# Mutating a minibinder against a PadR family transcriptional regulator

The target, a PadR family transcriptional regulator from the Terrabacteria group: MMKDEAYLQRLLTGWEEVAKHGQLTLWVLLALKDGPKHMADIKTFIAEATNQTLMVDEKSLYRALRRYYDTEMVDYESAPGKGPDRKVYRLNSLGAELLRRFIQRNIADVFWKPAIIQLMKEEKHS

The starting design, a 65-residue minibinder: SIKISKKLQKRLRKFLRENYKLYYLGVKRVLGKEKGKEFRELIFGFFRKYGEDEDLEELNEFFKQ

Folding the sequences together gives this model.
């Protein structure tokens, strides 16, 4: 297996670019995959899923949700209550399919490559 | 067996430390529990081979839940 180092370096560079640009997006879409949520509940989901190591600031989350709505990945309904814009966000069918394609292409297809499995599995005869 | 440089080991370790929780959750929730278990085993395999004791302690705590 020649040039495994160079091959792995190219893959890792791609992984780092995907992670740099999509970490918040992935967290938010996964939170909404779990069911419709207010912003506060999205924050709680992420905090609980990371054992309190990722606390998403509200301005960043609001801007992300607006972008996902504008790009037709997320919908919302205004819930009854005080204040005009208590929104409950949900992942729509387009968003769900894009999330599935992202996970498959950028995580599963990569980590299940034979060279990656061989790299990551513990060796019994070392 | 693939031998990788210490520089690449450190870079992969950093990347996986920063992303394994998100990737595990994504794989499990979107692709299913069996794929999640497979991904978990890949992560443990890597850190047993190239990680520090603190890495394994964090993994055990996270996956215990």
């Amino acid at each position: 297996m020649m040039k495994d180092e160079a091959y792995l370096q190219r893959l890792l560079t791609g992984w780092e670019e995907v992670a740099k640009h999509g970490q918040l997006t992935l967290w938010v879409l996964l939170a909404l995959k779990d069911g419709p949520k207010h912003m506060a509940d999205i924050k709680t989901f992420i905090a609980e899923a990371t054992n309190q190591t990722l606390m998403v600031d509200e301005k960043s989350l609001y801007r992300a949700l607006r972008r996902y709505y504008d790009t037709e990945m997320v919908d919302y309904e205004s819930a009854p209550g005080k204040g005009p814009d208590r929104k409950v966000y949900r992942l729509n069918s387009l968003g769900a399919e894009l999330l599935r394609r992202f996970i498959q292409r950028n995580i599963a297809d990569v980590f299940w490559k034979p060279a990656i499995i061989q790299l990551m599995k513990e060796e019994k005869h070392s | 067996s693939i031998k990788i440089s210490k520089k690449l080991q450190k870079r992969l370790r950093k990347f996986l430390r920063e992303n394994y929780k998100l990737y595990y959750l994504g794989v499990k929730r979107v692709l299913g529990k069996e794929k999640g278990k497979e991904f978990r085993e890949l992560i443990f395999g890597f850190f047993r081979k190239y990680g520090e004791d603190e890495d394994l302690e964090e993994l055990n705590e996270f996956f215990k839940q």

The site is mostly helical. Binder helix 1 runs along target residues from E5 to D34 and also reaches F45, T50 and L99 to F111. Binder helix 2 lies against the target's F111, W112 and the stretch from I117 to E122.

All structures and binding outcomes here are computed predictions, with no experimental measurements behind them. Each variant is built on the working design, the best so far, and compared with it. Mutations always refer to the binder.

## 1. L8D

According to the prediction, the L8D variant binds worse than the working design. The binder's helix 1 leucine rests against target E5 and Q9, whereas aspartate holds no steady contact. Binder S5 also loses its hydrogen bonds to E5. A short, negative side chain probably offers too little surface and may repel that glutamate. Leucine stays.

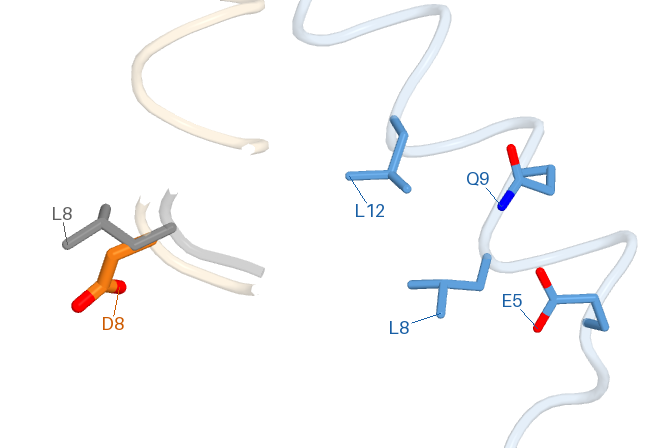
L8D beside target E5, L8, Q9 and L12, with the old side chain gray, the new one orange and the target's residues blue. Each close-up shows one of several predicted models, with close polar atoms joined by dashes; the text goes by what most predictions agree on, which may be fewer bonds.

## 2. L8F/G45S

When L8F/G45S is applied, binding should remain about the same. Binder F8 keeps target E5 and Q9 and also reaches L8 and L12. In helix 2, the new serine hydrogen-bonds to the backbone of target M120 and E122, which glycine only grazes, while binder L42 loses target I117. The added contacts bring no net predicted gain, and neither mutation is kept.

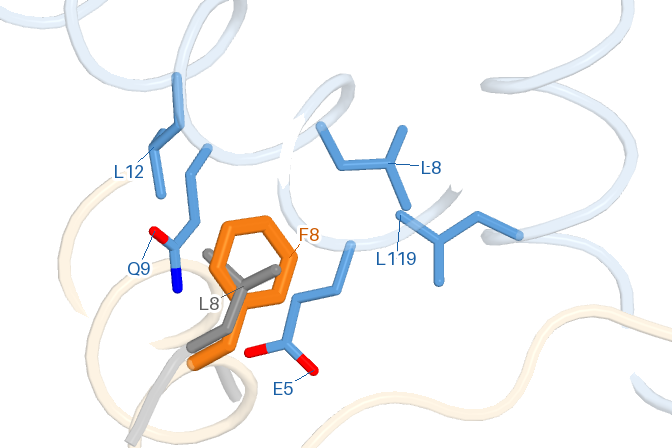
L8F with target E5, L8, Q9, L12 and L119.

## 3. L25V

Modelling L25V suggests essentially unchanged binding. This helix 1 leucine touches target W27, L30 and F45, and the shorter valine retains only W27. Binder R29 picks up F45, which may compensate. The working design keeps leucine.

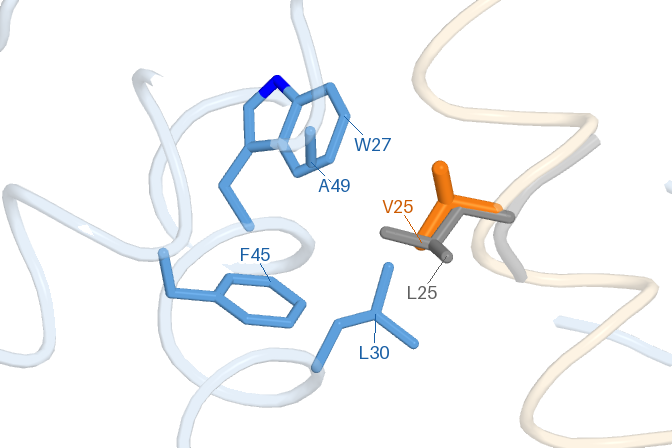
L25V near target W27, L30, F45 and A49.

## 4. F39L

Applied to this binder, F39L is predicted to be roughly neutral for binding. From helix 2, leucine meets target F111 and W112 just as phenylalanine does, although binder L42 slips off F111. This aromatic patch seems not to require an aromatic partner here. The mutation is set aside.

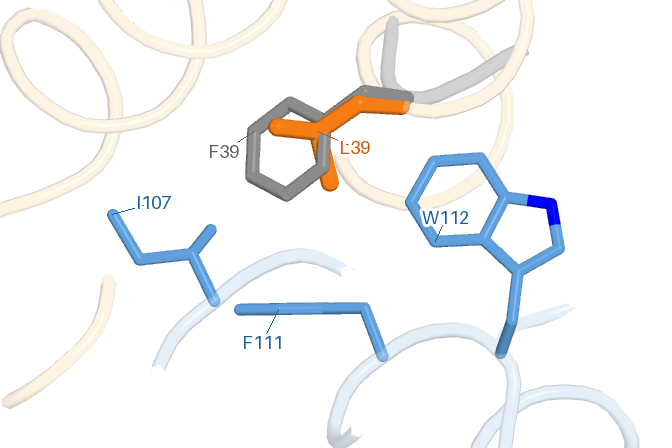
F39L facing target I107, F111 and W112.

## 5. L42F

Carrying L42F, the binder is predicted to fall far short of the working design in binding. Its helix 2 leucine nestles among target F111, I117, M120 and K121. With phenylalanine, no reliable bound arrangement emerges, so there are no new contacts to read. The rigid ring may fit this hollow poorly, and leucine remains.

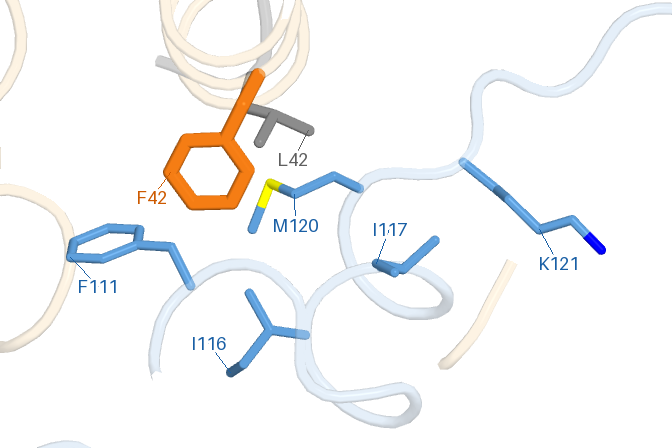
L42F among target F111, I116, I117, M120 and K121.

## 6. R11V/Y23F

The prediction has R11V/Y23F binding worse than the working design. In helix 1, binder R11 forms a salt bridge with target E16 and a hydrogen bond to T13. Valine gives up both and keeps only the contact with target L12. Binder F23 touches target I107 and F111, as tyrosine does. The lost polar bonds are a plausible cause, but this variant cannot separate the mutations. Both are dropped.

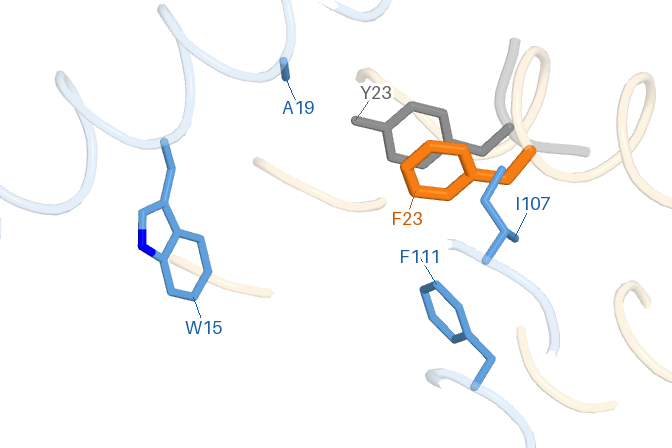
Y23F with target W15, A19, I107 and F111.

## 7. Q65L

With Q65L in place, binding should be little changed. This is the binder's last residue, and neither side chain engages the target steadily. Binder L25 loses target F45 at no apparent cost, suggesting that this contact matters little. Glutamine stays.

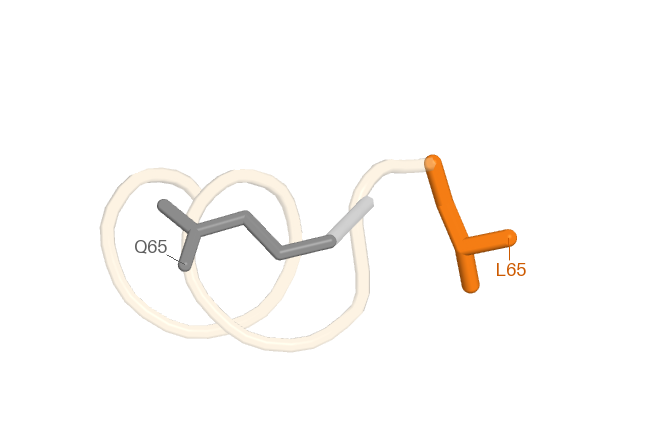
Q65L, with the old binder laid onto the new pose and no target residue close enough to draw.

## 8. G26V/L42V

Evaluating G26V/L42V suggests far poorer binding, and the complex cannot be modelled with confidence. Binder G26, in helix 1, just brushes target L30 and I103, so valine might crowd them. At binder position 42, valine might underfill the hollow that leucine occupies. Either or both could be responsible, and neither is kept.

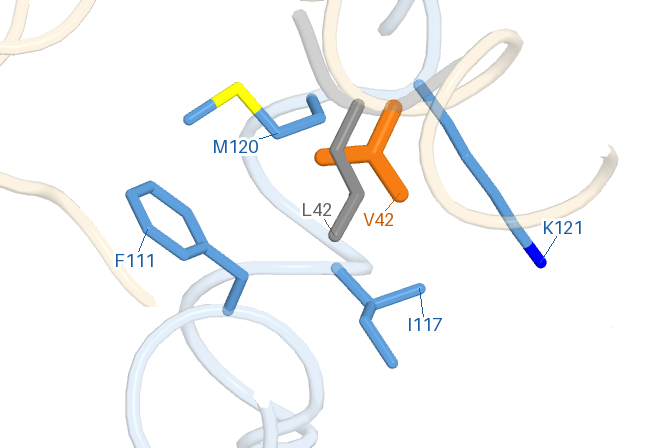
L42V among target F111, I117, M120 and K121.

## 9. L16F

On this binder, L16F is predicted to be detrimental to binding. The helix 1 leucine touches target F111, and phenylalanine keeps that contact while adding M120. The contacts do not explain the decline, a reminder that touching more of the target need not mean fitting it better. Leucine is retained.

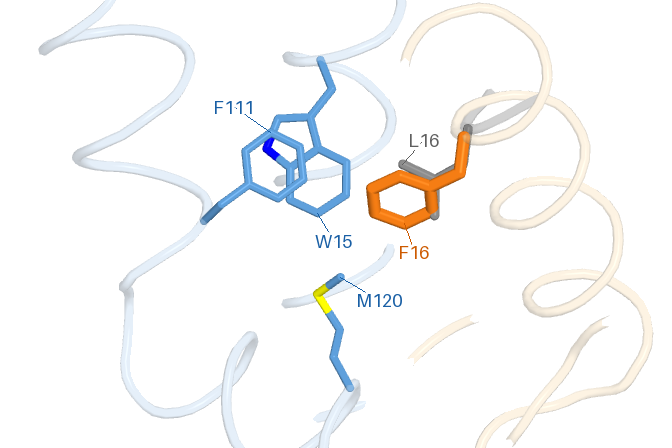
L16F near target W15, F111 and M120.

## 10. E38D

With E38D, the binder is expected to bind less well than the working design. The helix 2 glutamate both leans on target W112 and hydrogen-bonds to it. Aspartate has the same charge but is one carbon shorter, and it keeps the contact without the bond. Reach may therefore matter here, and glutamate stays.

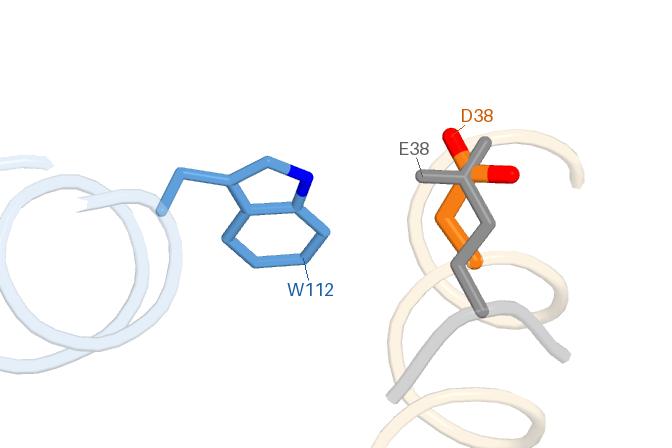
E38D beside target W112.

## 11. L8M/F15K

According to the prediction, L8M/F15K binds far worse than the working design, with no dependable placement on the target. Binder F15 normally spreads across target L12, W15, E16 and A19. Putting a charged lysine on that largely nonpolar surface is probably costly, though methionine's effect near target E5 and Q9 is not isolated. Both mutations are discarded.

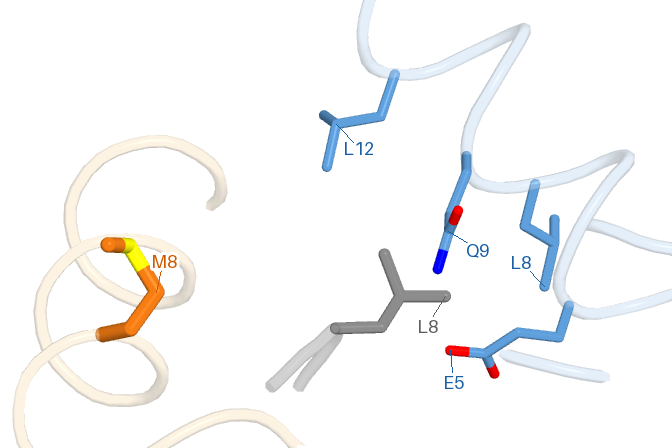
L8M near target E5, L8, Q9 and L12, with the variant laid onto the earlier design's pose.

## 12. R29M

When R29M is applied, binding should strengthen. The helix 1 arginine forms a salt bridge with target D34. Methionine gives that up and settles against target L30, K33, D34 and F45, while binder L25 releases F45. A flexible, nonpolar chain plausibly gains more by covering this patch than the salt bridge provides, and it removes a positive charge near K33. R29M joins the working design.

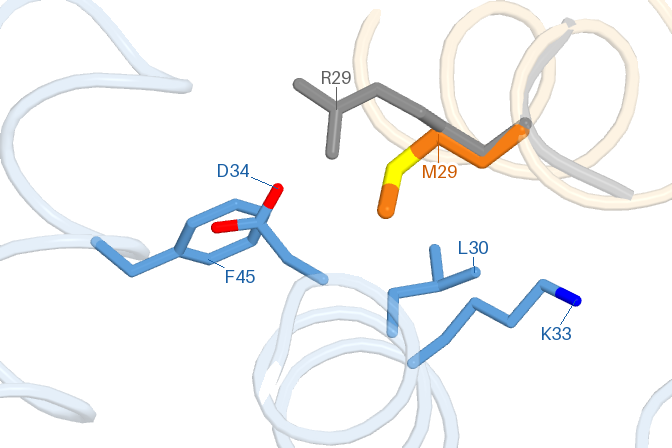
R29M with target L30, K33, D34 and F45.

## 13. L8F/F39V

Modelling L8F/F39V suggests better binding. Binder F8 again extends to target L8 and L12, and the smaller V39 still meets target F111 and W112.

Other contacts shift too. Binder Y23 now touches target W15 and hydrogen-bonds to its backbone, and binder K21 reaches target W27. Meanwhile binder L12 loses target W15, binder L16 loses target F111, and binder E38 loses its hydrogen bond to target W112, so that bond is not indispensable. The helices may be settling into a better fit, but neither mutation is tested alone, and the credit belongs to the pair. Both are carried forward.

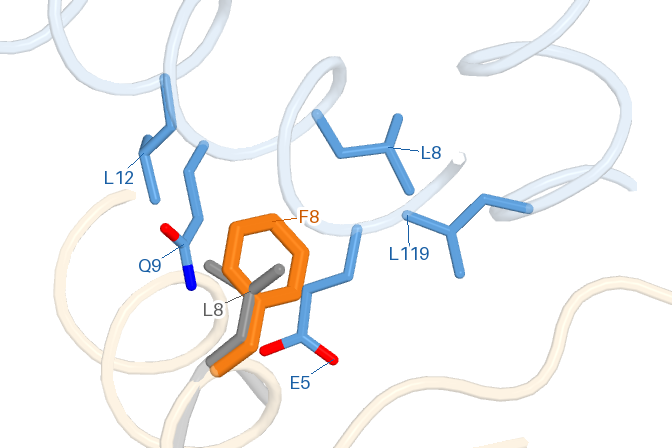
L8F alongside target E5, L8, Q9, L12 and L119.

## 14. I4L

Applied to the updated working design, I4L is predicted to weaken binding. In the binder's N-terminal loop, leucine keeps isoleucine's contact with target L119 and adds E5. Binder L12 also gains target L119, and binder I43 gains target F111. These additions leave the outcome unexplained. Isoleucine stays.

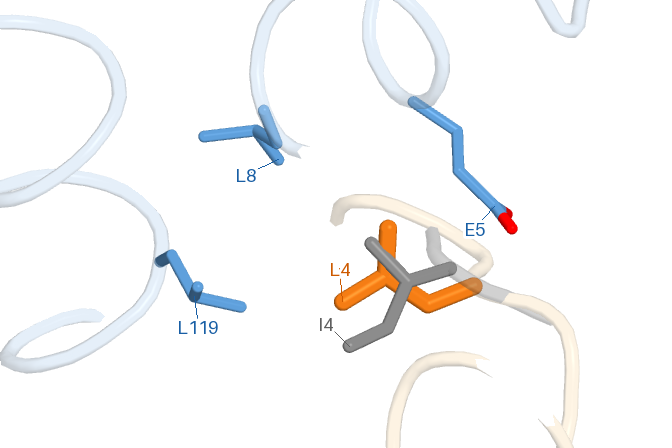
I4L near target E5, L8 and L119.

## 15. Y23P/L25Q

Bearing Y23P/L25Q, the binder is predicted to underperform the working design in binding. Proline retains target I107 and F111 but loses both the contact and the hydrogen bond with W15. It also lacks a backbone NH and may distort helix 1. Glutamine stays against target W27 and trades a nonpolar contact with A49 for a hydrogen bond to its backbone. Proline is the likelier liability, though that is untested, and neither is adopted.

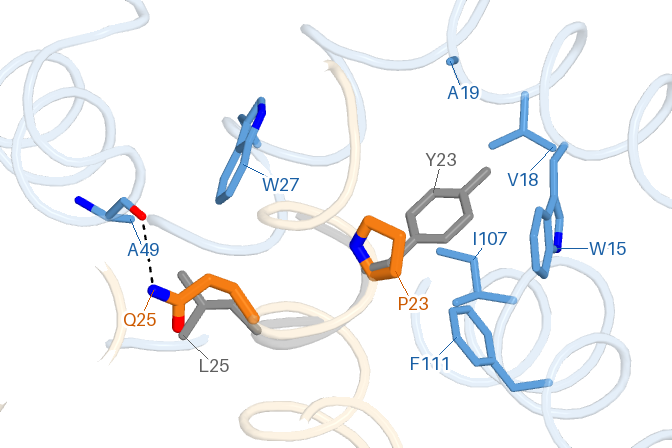
Y23P/L25Q with target W15, V18, A19, W27, A49, I107 and F111.

## 16. S5Y/N19Q

The prediction has S5Y/N19Q binding far worse than the working design, and no trustworthy complex results. Binder S5, in the N-terminal loop, hydrogen-bonds to target E5 through both backbone and side chain, a geometry that bulky tyrosine might disrupt. Binder N19, in helix 1, only skims target A19 and Q23, and a longer glutamine could crowd them. The effects cannot be separated, and both mutations are dropped.

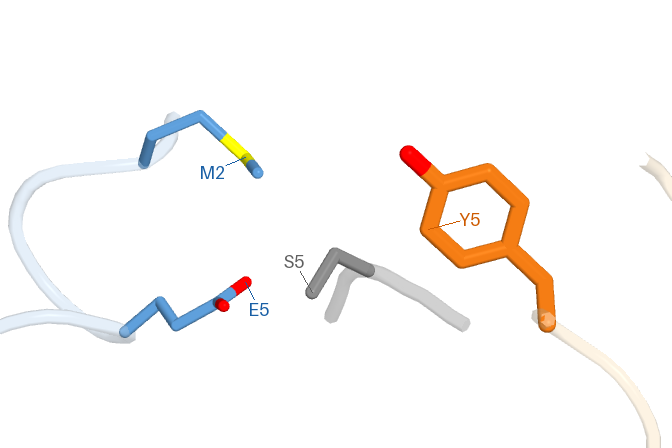
S5Y near target M2 and E5, with the variant laid onto the earlier design's pose.

## 17. Y23F

With Y23F alone, binding should improve. Removing the hydroxyl ends the hydrogen bond to the backbone of target W15, but the ring keeps W15, I107 and F111 and adds V18. This hydrophobic pocket seems to suit a wholly nonpolar ring. The result casts suspicion on R11V in variant 6, although the surrounding design has changed since then. Y23F enters the working design.

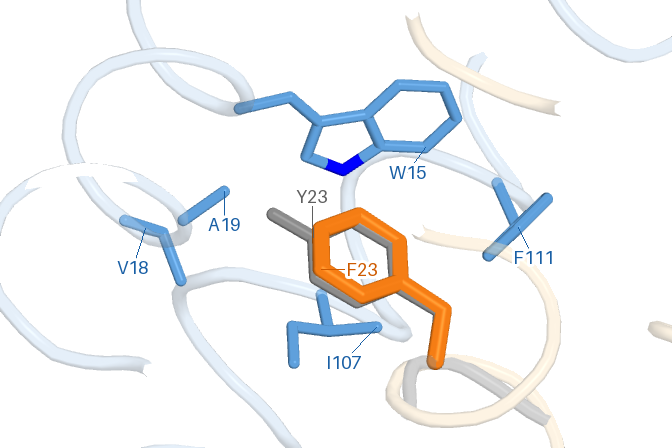
Y23F among target W15, V18, A19, I107 and F111.

## 18. L31V/F46A

Evaluating L31V/F46A suggests far poorer binding. Binder L31, in helix 1, sits against target I103 and Q104, whereas valine only grazes them and A108. In helix 2, alanine preserves phenylalanine's contact and backbone hydrogen bond with target M120, and binder I2 loses target A115. Both mutations remove nonpolar bulk, which may loosen the interface or the binder's own core, but the contacts only partly explain so large a drop. Neither is kept.

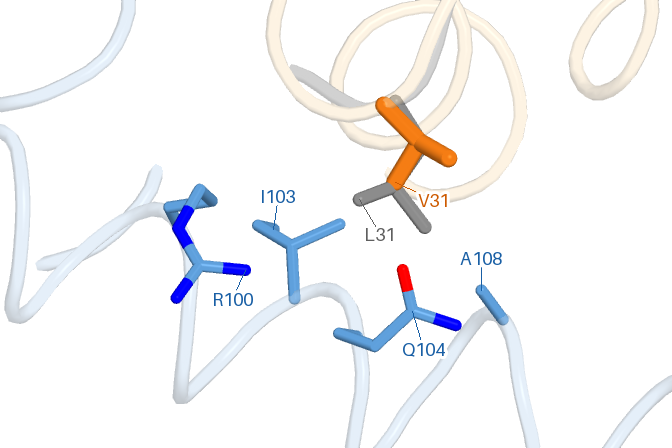
L31V near target R100, I103, Q104 and A108.

## The final design

The best design overall carries L8F/Y23F/R29M/F39V: SIKISKKFQKRLRKFLRENYKLFYLGVKMVLGKEKGKEVRELIFGFFRKYGEDEDLEELNEFFKQ

It is predicted to bind far better than the starting design, and its interface is modelled with confidence.

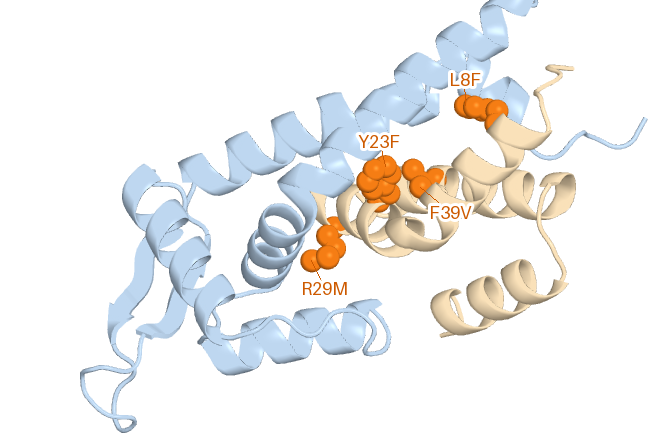
The whole final complex, with the target pale blue, the binder pale orange and the side chains that differ from the start as orange spheres.

## What this target wants from a binder

The predictions favor well-fitted nonpolar side chains along both helices. The clearest cases are binder M29 over target L30, K33 and F45, binder F23 in the pocket of target W15, V18, I107 and F111, and binder L42 between target F111 and M120. Binder F8, against target L8 and L12, is favored together with the compact V39 against target F111 and W112. Binder I4 and L16 fare better than the replacements tried.

Evidence from paired mutations, which is less certain, supports keeping the binder's F15, L31 and F46 large and hydrophobic and its G26 small. It likewise supports the polar links from binder S5 to target E5 and from binder R11 to target T13 and E16. Binder position 25 tolerates valine, and position 65 appears to contribute little.

On the binder, the predictions argue against aspartate at 8 or 38 and phenylalanine at 16 or 42, and more tentatively against lysine at 15 or proline at 23. Extra contacts alone are a poor guide, and on a nonpolar patch a side chain that fits can be favored over one that makes a hydrogen bond or salt bridge.